# Varying an antibody Fv against thioredoxin-like protein 4B

The target was thioredoxin-like protein 4B: MSYILKTLRKKNEVDSIIRDTLEKVLVLRFGRPSDSACLHLDDVLCKSAREVSKFATVALVDIDSEDVQVYVNYFDITFIPSTIFFFNAHHMKMDSGMIMPFEFFQLLKIFFVGLIR

The starting antibody Fv had these heavy and light variable domains: VH: QVQLQQSGPRLVRPSQTLSLTCAISGDSISSNDYEWSWIRQSPSRGLEWLGRTFYSSRWRNDYAVSVKSRITVNPDTSRNQFTLQLNSVTPEDTALYYCARIRRWDPQGIRNAFDYWGQGTLVTVSS VL: QSALTQPASVSGSPGQSITISCTGTSSDVGSLYFLNWYQQHPDKAPKVLLYEVSKRPSGVSSRFSGSKSGNTASLTISGLQAEDQADYHCSSKLNNGKWVFGGGTKLTVL

Predicted structure:
């Protein structure tokens, strides 16, 4: 069964997932479904999400939605795709951008192991 | 506009259960925006977080390790309040007890900080 | 033993700047991202002064600023005033979601 990623288009959906993703890493990808770089990253994220589902939740944010512009501004999203990481509603700073499939999986494993310690 | 009003006895004998109530006005206890905590203060230990209750898909509790075996924090949605029960108290539980609120997440405001506190209740545990 | 260590007291004269430190003493405190500062006057409950290291709530004077370096957070009060005489507490959320407070610092304005 393929792993389906949720696309968030409303501020309250983003609020809720940040607030309510407990004891897991939250990965938010800001971008567009029509953008070729976003499509490539989303394919990586879909494949990786199953393997890391015990450690992380992955969701997509549609930056064309007017209702999420507060978050586009808050995170200073100036290019797409951008990936934003949280743990227990704490924004974790990481370099964002295009991630190769293998690199994303390794980065998430290292990142999550560090948070557990 | 938000106020936390505490009530409960000020003297408790050793081995008994300490019970305190925190009534909330200006907010709903069942709002998933907030966590509701008990914190105590003594000269020897300073401020000490004891535990919390909050709603996220279901009611959840989390307690400090030091009191986990003796503490219960319960919401009462019908009265818009929450309670502290601390069993088997000793004189070392003598402290000024506060209830307090945390805003769980707000991209444009105070978050993950105790922004409203009750007035405090000094509880003495002695024979 | 608190996972956050503060000096017991600091003092300064009106108009001076002072700094109060808060140091994480164990790996449980992580990066201090959830580090908060509270001001507490006698016989009053604590009040949020700063949250997330350096963020200032509406109504808090710009004389209060916060910073972090390594596992130590700092509260700086510039232009010290008599009403700044109070106890100051740091707190942080541990990696397991539980909260901890520092031991508190009594500030005396001379």
């Amino acid at each position: 069964m393929s792993y389906i990623l949720k696309t968030l288009r409303k501020k309250n959906e983003v609020d809720s997932i940040i607030r309510d993703t407990l004891e897991k890493v939250l990965v938010l990808r800001f971008g567009r479904p029509s953008d070729s770089a976003c499509l490539h990253l989303d394919d990586v994220l879909c494949k990786s999400a199953r393997e890391v589902s015990k450690f992380a939740t992955v969701a997509l944010v549609d930056i064309d939605s007017e209702d999420v512009q507060v978050y586009v501004n808050y995170f200073d999203i100036t290019f797409i795709p951008s990936t934003i990481f949280f743990f227990n509603a704490h924004h974790m700073k990481m370099d964002s951008g295009m991630i190769m499939p293998f690199e994303f999986f390794q980065l998430l494993k290292i990142f999550f192991v560090g948070l557990i310690r | 506009q938000v106020q936390l009003q505490q009530s409960g006895p000020r003297l408790v004998r050793p081995s008994q259960t300490l019970s305190l109530t925190c009534a909330i006005s200006g907010d709903s206890i069942s709002s998933n925006d907030y966590e509701w905590s008990w914190i105590r203060q003594s000269p020897s230990r300073g401020l000490e977080w004891l535990g919390r209750t909050f709603y996220s898909s279901r009611w959840r509790n989390d307690y400090a390790v030091s009191v986990k075996s003796r503490i219960t924090v319960n919401p009462d949605t019908s009265r818009n309040q929450f309670t502290l029960q601390l069993n088997s108290v000793t004189p070392e539980d003598t402290a000024l007890y506060y209830c307090a609120r945390i805003r769980r997440w707000d991209p444009q405001g105070i978050r993950n900080a105790f922004d409203y506190w009750g007035q405090g209740t000094l509880v003495t545990v002695s024979s | 033993q608190s996972a956050l260590t503060q000096p017991a007291s600091v003092s300064g004269s009106p108009g001076q700047s002072i700094t109060i430190s808060c140091t994480g003493t164990s790996s449980d405190v992580g990066s201090l991202y959830f580090l908060n500062w509270y001001q507490q006057h006698p016989d009053k409950a604590p009040k949020v002064l700063l949250y997330e290291v350096s963020k200032r709530p509406s109504g808090v004077s710009s004389r209060f600023s916060g910073s972090k370096s390594g596992n130590t957070a700092s509260l700086t009060i510039s232009g010290l005033q008599a009403e700044d005489q109070a106890d100051y507490h740091c707190s942080s959320k541990l990696n397991n979601g539980k909260w901890v407070f520092g031991g508190g610092t009594k500030l005396t304005v001379l």

Residues are numbered sequentially along each chain, not by an antibody convention. All structures were computed rather than measured, so every effect on binding is a prediction.

The site combined two helical stretches of the target with a neighbouring loop and strand. At the first stretch, heavy Asp33 formed a salt bridge with target Arg19, while target Asp20 took a hydrogen bond from heavy Ser56 and a salt bridge from heavy Arg104. Heavy Phe54 and Arg60 lay against nearby target Leu22. The heavy CDR-H3 loop covered Val70, Tyr71 and Tyr74 in the target's second stretch, and light Tyr33 and Phe34 met target His90 on the strand.

Each round was built on, and compared with, the best design so far, called the reference.

## Round 1: Heavy Gly109

Lysine in place of heavy Gly109, in CDR-H3, was predicted to improve binding. Neither residue made steady contact with the target. Elsewhere, heavy Asp106 gained a salt bridge to target Lys11, although it also came near the like-charged target Asp15, and heavy Asn32 stopped resting on target Arg19. Replacing a flexible glycine may have helped indirectly by altering the loop's preferred shape. The change was carried forward.

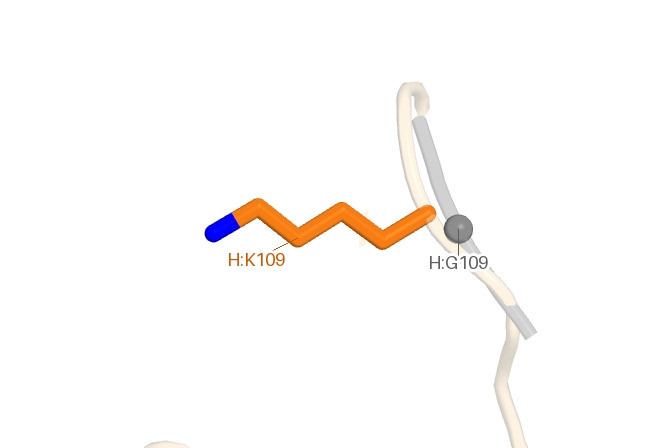
Lysine in place of heavy Gly109, with old in gray and new in orange; target residues, blue in close-ups, are too distant to appear here. Each close-up shows one of several predicted models, with close polar atoms joined by dashes; the discussion ignores those that don't recur across predictions.

## Round 2: Heavy Ser56 and Arg104

With tyrosine in place of heavy Ser56 and asparagine in place of heavy Arg104, the design scored far below the reference. The serine, in CDR-H2, had hydrogen-bonded to target Asp20. The arginine, in CDR-H3, had paired with the same carboxylate and lain against target Arg19. The variant could not be placed reliably on the target. Removing both partners of that aspartate was a plausible cause, but this round could not divide the blame. Neither change was kept.

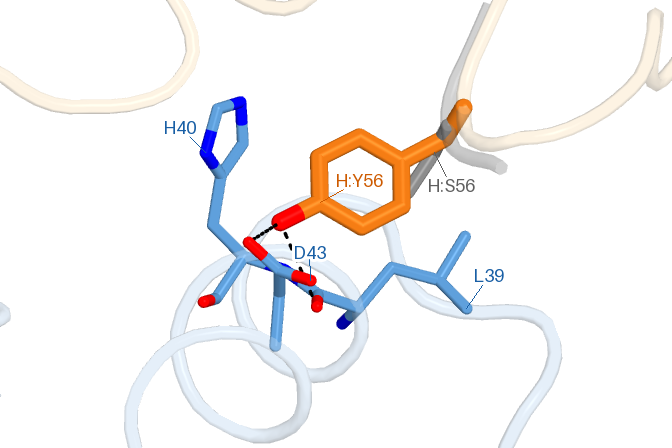
Tyrosine in place of heavy Ser56, with the old binder laid onto the new pose and target Leu39, His40 and Asp43 drawn.

## Round 3: Heavy Asn32

Leucine in place of heavy Asn32, in CDR-H1, was predicted to impair binding severely. The asparagine had only grazed target Ser16 and Arg19, and the leucine variant had no trustworthy pose. Such light contacts did not explain so large a loss. The reference stood.

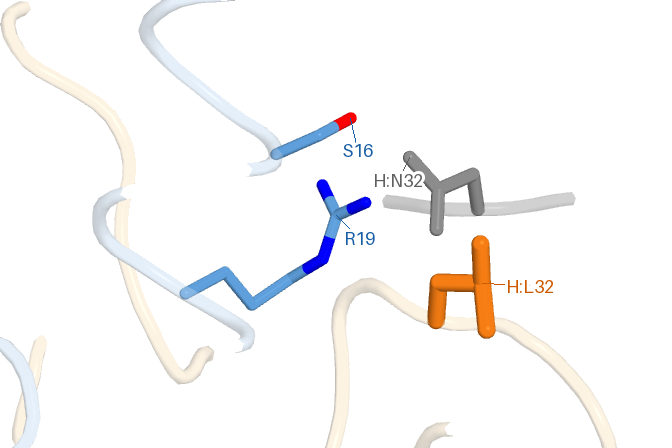
Leucine in place of heavy Asn32, beside target Ser16 and Arg19.

## Round 4: Heavy Trp105

A variant with alanine in place of heavy Trp105 was predicted to bind far worse. This CDR-H3 tryptophan had nestled among target Ile18, Tyr71, Tyr74 and Phe86, hydrogen-bonding to target Tyr71 and, through its backbone, to target Arg19. With alanine, no dependable complex emerged. A methyl group probably could not fill the hydrophobic space the indole had occupied between the helices, and tryptophan stayed.

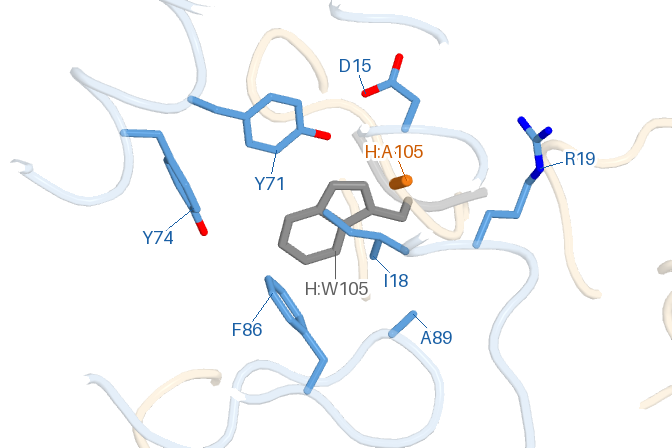
Alanine in place of heavy Trp105, among target Asp15, Ile18, Arg19, Tyr71, Tyr74, Phe86 and Ala89.

## Round 5: Heavy Ser56

Histidine in place of heavy Ser56 scored far below the reference. It removed the hydroxyl that had bonded to target Asp20 and left the antibody's placement uncertain. Heavy Arg104 was intact this time, so changing the serine alone was enough for a large predicted loss. The ring may have been too bulky for the spot, and it was discarded.

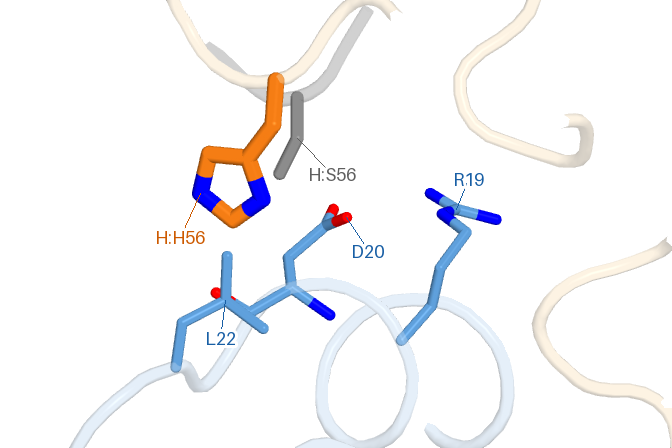
Histidine in place of heavy Ser56, with the old binder laid onto the new pose and target Arg19, Asp20 and Leu22 drawn.

## Round 6: Light Phe34 and Asn95

Tyrosine in place of light Phe34, together with threonine in place of light Asn95, was predicted to improve binding. In CDR-L1, the phenylalanine had rested on target Ala89 and His90. Tyrosine kept the histidine contact and added hydrogen bonds to the backbone of target Ala89 and His91. In CDR-L3, threonine preserved the asparagine's backbone hydrogen bond to target Asn88 and added packing against target His90 and Leu115.

Either the tyrosine's hydroxyl or the threonine's branched side chain could have supplied the benefit. Both changes entered the reference.

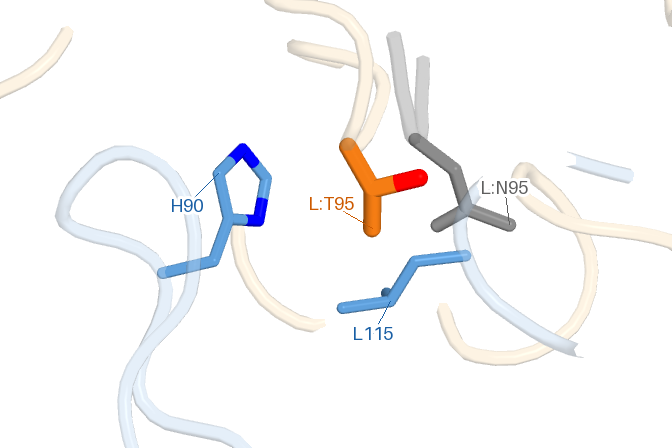
Threonine in place of light Asn95, with the old binder laid onto the new pose and target His90 and Leu115 drawn.

## Round 7: Heavy Ser56

With threonine in place of heavy Ser56, the antibody was predicted to bind worse. The hydrogen bond to target Asp20 gave way to glancing contact with that residue and target Leu22. Packing was also lost between heavy Phe54 and target Leu22, and between light Thr95 and target His90. Threonine retains a hydroxyl, but its extra methyl group may have kept it from pointing at the carboxylate. Serine was retained.

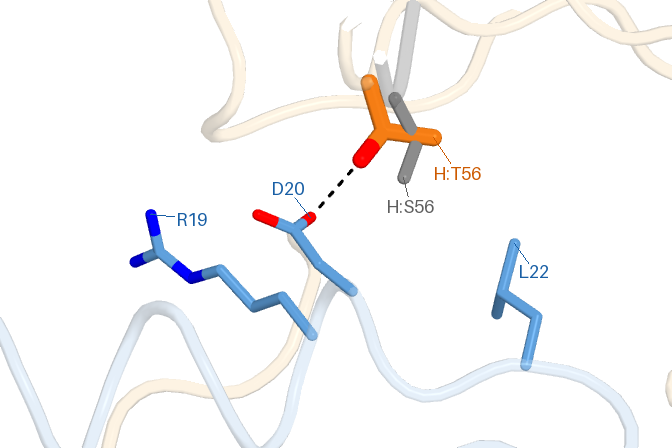
Threonine in place of heavy Ser56, near target Arg19, Asp20 and Leu22.

## Round 8: Heavy Arg111

Tryptophan in place of heavy Arg111, in CDR-H3, scored about level with the reference. Arginine had packed against and hydrogen-bonded to target Tyr74, whereas tryptophan merely brushed target Tyr74 and Ala89. Light Tyr33 shifted its packing from target His91 to Lys93, heavy Pro107 came off target Val70, and light Tyr34 lost its bond to target Ala89. The even result suggested that the arginine's contacts contributed little. The change was not adopted.

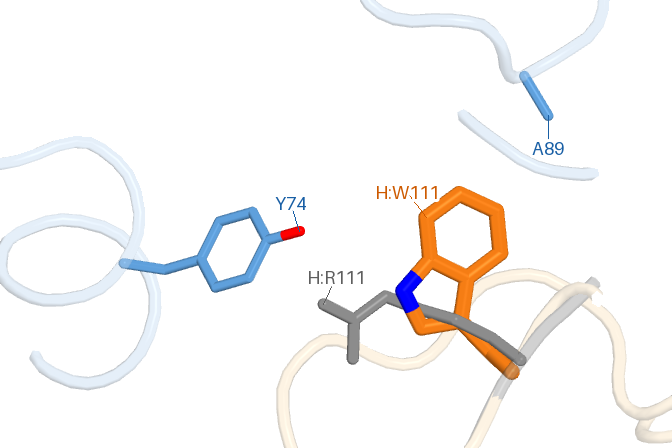
Tryptophan in place of heavy Arg111, beside target Tyr74 and Ala89.

## Round 9: Light Tyr33 and Leu94

Phenylalanine in place of light Tyr33 and aspartate in place of light Leu94 were together predicted to impair binding. The CDR-L1 tyrosine had lain against target His91 and hydrogen-bonded to it; phenylalanine, lacking the hydroxyl, settled on target His90 instead. The CDR-L3 leucine had skimmed target His90, while aspartate made no lasting contact.

Light Tyr34 moved its hydrogen bond from the backbone of target His91 to that of His90, and heavy Phe54 and Gln108 lost their packing on target Leu22 and Lys11, respectively. The missing hydroxyl, the added charge or both could have been responsible. The pair was dropped.

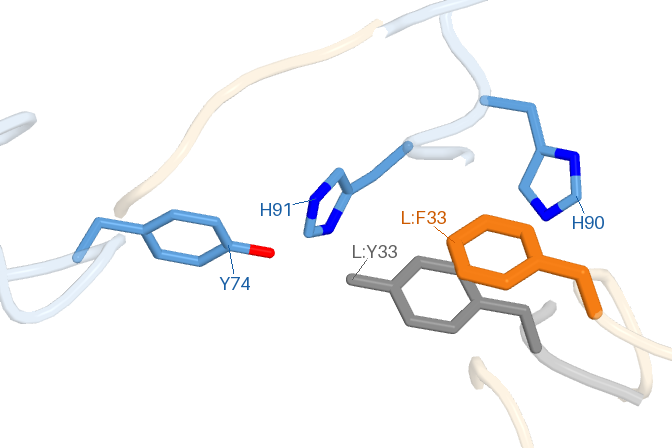
Phenylalanine in place of light Tyr33, with target Tyr74, His90 and His91.

## Round 10: Heavy Asn32

Histidine in place of heavy Asn32 left predicted binding essentially unchanged. Asparagine had made faint contact with target Arg19 and Asp20, and histidine did so only with the arginine. Set beside the leucine result, this hinted that the position needed a polar side chain, perhaps for the sake of the loop itself. The reference kept asparagine.

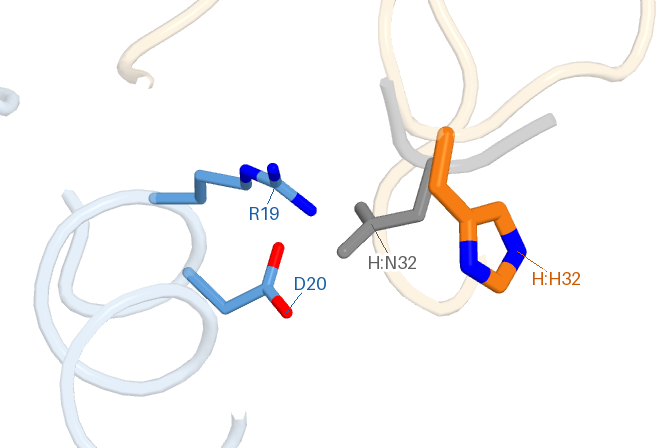
Histidine in place of heavy Asn32, near target Arg19 and Asp20.

## Round 11: Heavy Ser56

Lysine in place of heavy Ser56 was predicted to impair binding greatly. Where serine had bonded to target Asp20, lysine gave no reliable pose to inspect. A positive charge beside an aspartate can look attractive, but a salt bridge also needs suitable geometry, and this side chain was probably too long. It was not kept.

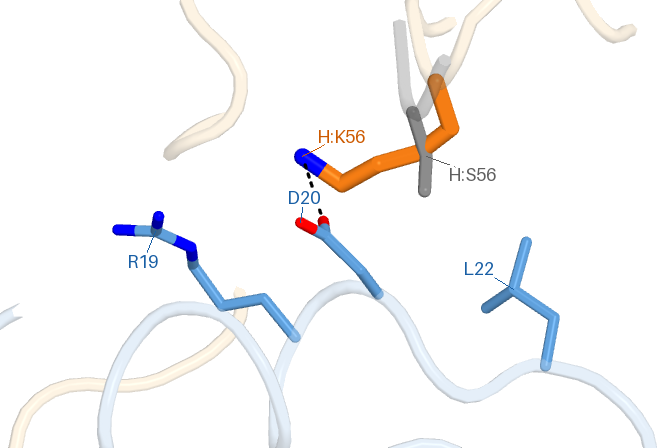
Lysine in place of heavy Ser56, with target Arg19, Asp20 and Leu22.

## Round 12: Heavy Arg111 and light Tyr34

The design with threonine in place of heavy Arg111 and arginine in place of light Tyr34 scored on a par with the reference. Threonine gave up the hydrogen bond and packing with target Tyr74. The new light arginine still leaned on target His90 but lacked the tyrosine's bonds to the backbone of target Ala89 and His91.

Unless the two changes offset each other, those hydrogen bonds were dispensable, a reason for caution in crediting them with the gain in round 6. Neither change was carried forward.

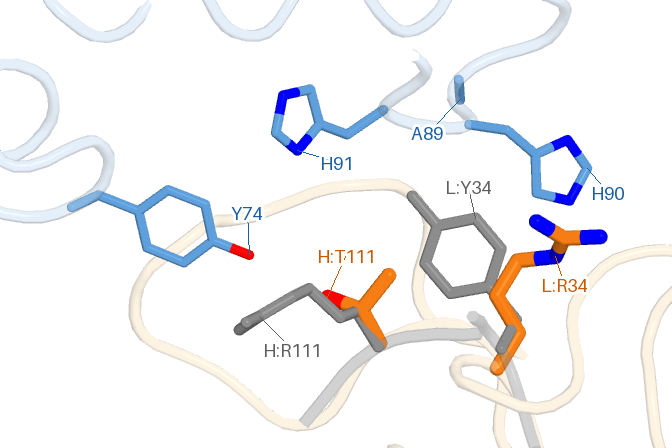
Arginine in place of light Tyr34 and threonine in place of heavy Arg111, with target Tyr74, Ala89, His90 and His91.

## Round 13: Heavy Ser56 and light Glu52

With glycine in place of heavy Ser56 and arginine in place of light Glu52, the Fv was predicted to bind far worse. Glycine lost the hydrogen bond to target Asp20, scarcely reaching it or target Leu22. In CDR-L2, arginine replaced the glutamate's hydrogen bond to target Tyr74 with packing alone. Hydrogen bonds from light Tyr34 to target Ala89 and from light Thr95 to target Asn88 also disappeared.

The result fitted a need for the serine's hydroxyl, although the charge reversal could also have contributed. The reference remained.

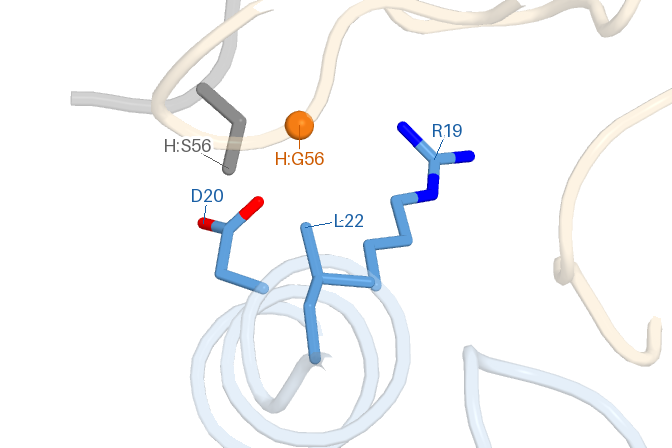
Glycine in place of heavy Ser56, near target Arg19, Asp20 and Leu22.

## Round 14: Heavy Ile102

Valine in place of heavy Ile102, in CDR-H3, scored above the reference. Neither side chain touched the target consistently. Nearby, heavy Trp105 gained packing against target Asp15 and Arg19, while giving up packing on target Phe86 and its backbone bond to target Arg19. Heavy Asp106 no longer sat close to target Asp15. The smaller side chain may have let the loop resettle and ease that repulsion. The change was kept.

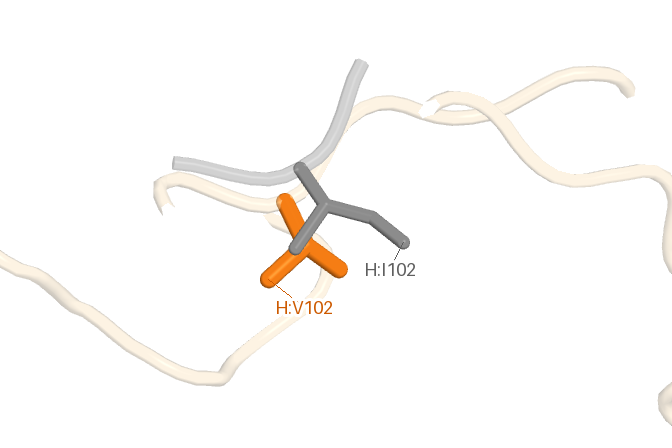
Valine in place of heavy Ile102, with no target residue near enough to draw.

## The resulting design

The best design overall came from round 14: VH: QVQLQQSGPRLVRPSQTLSLTCAISGDSISSNDYEWSWIRQSPSRGLEWLGRTFYSSRWRNDYAVSVKSRITVNPDTSRNQFTLQLNSVTPEDTALYYCARVRRWDPQKIRNAFDYWGQGTLVTVSS VL: QSALTQPASVSGSPGQSITISCTGTSSDVGSLYYLNWYQQHPDKAPKVLLYEVSKRPSGVSSRFSGSKSGNTASLTISGLQAEDQADYHCSSKLTNGKWVFGGGTKLTVL

It carried lysine in place of heavy Gly109, valine in place of heavy Ile102, tyrosine in place of light Phe34 and threonine in place of light Asn95. It was predicted to bind far better than the start, with a confidently modelled interface.

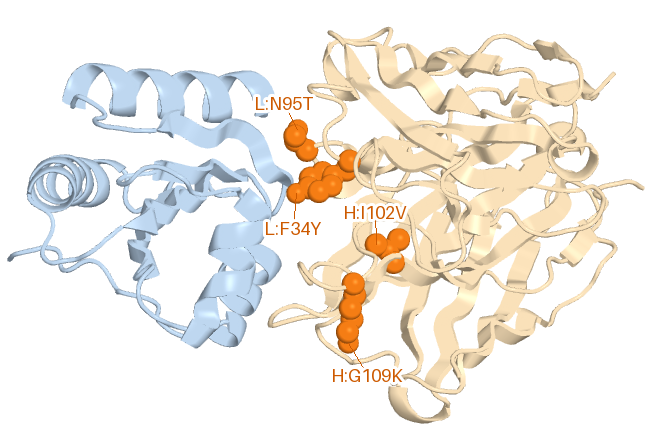
The whole final complex, with the target pale blue, the binder pale orange and side chains that differ from the start as orange spheres.

## What the target wanted from a binder

The predictions favored a large aromatic at heavy 105, where tryptophan spanned target Ile18, Tyr71 and Tyr74, and a small, unbranched hydrogen-bond donor at heavy 56, where serine met target Asp20. Around them, the best design kept salt bridges from heavy Asp33, Arg104 and Asp106 to target Arg19, Asp20 and Lys11, respectively. Heavy Val102 and Lys109 were favored without steady contacts, probably through the shape of CDR-H3.

Along target Asn88 to Met92, the predictions favored light Tyr34 and Thr95 as a pair. Heavy 111 appeared permissive, and heavy 32 accepted polar asparagine or histidine.

They argued against alanine at heavy 105, leucine at heavy 32, and bulky or branched side chains at heavy 56. Phenylalanine at light 33, aspartate at light 94, arginine at light 52, asparagine at heavy 104 and glycine at heavy 56 also warranted caution, though each was tried only alongside another change.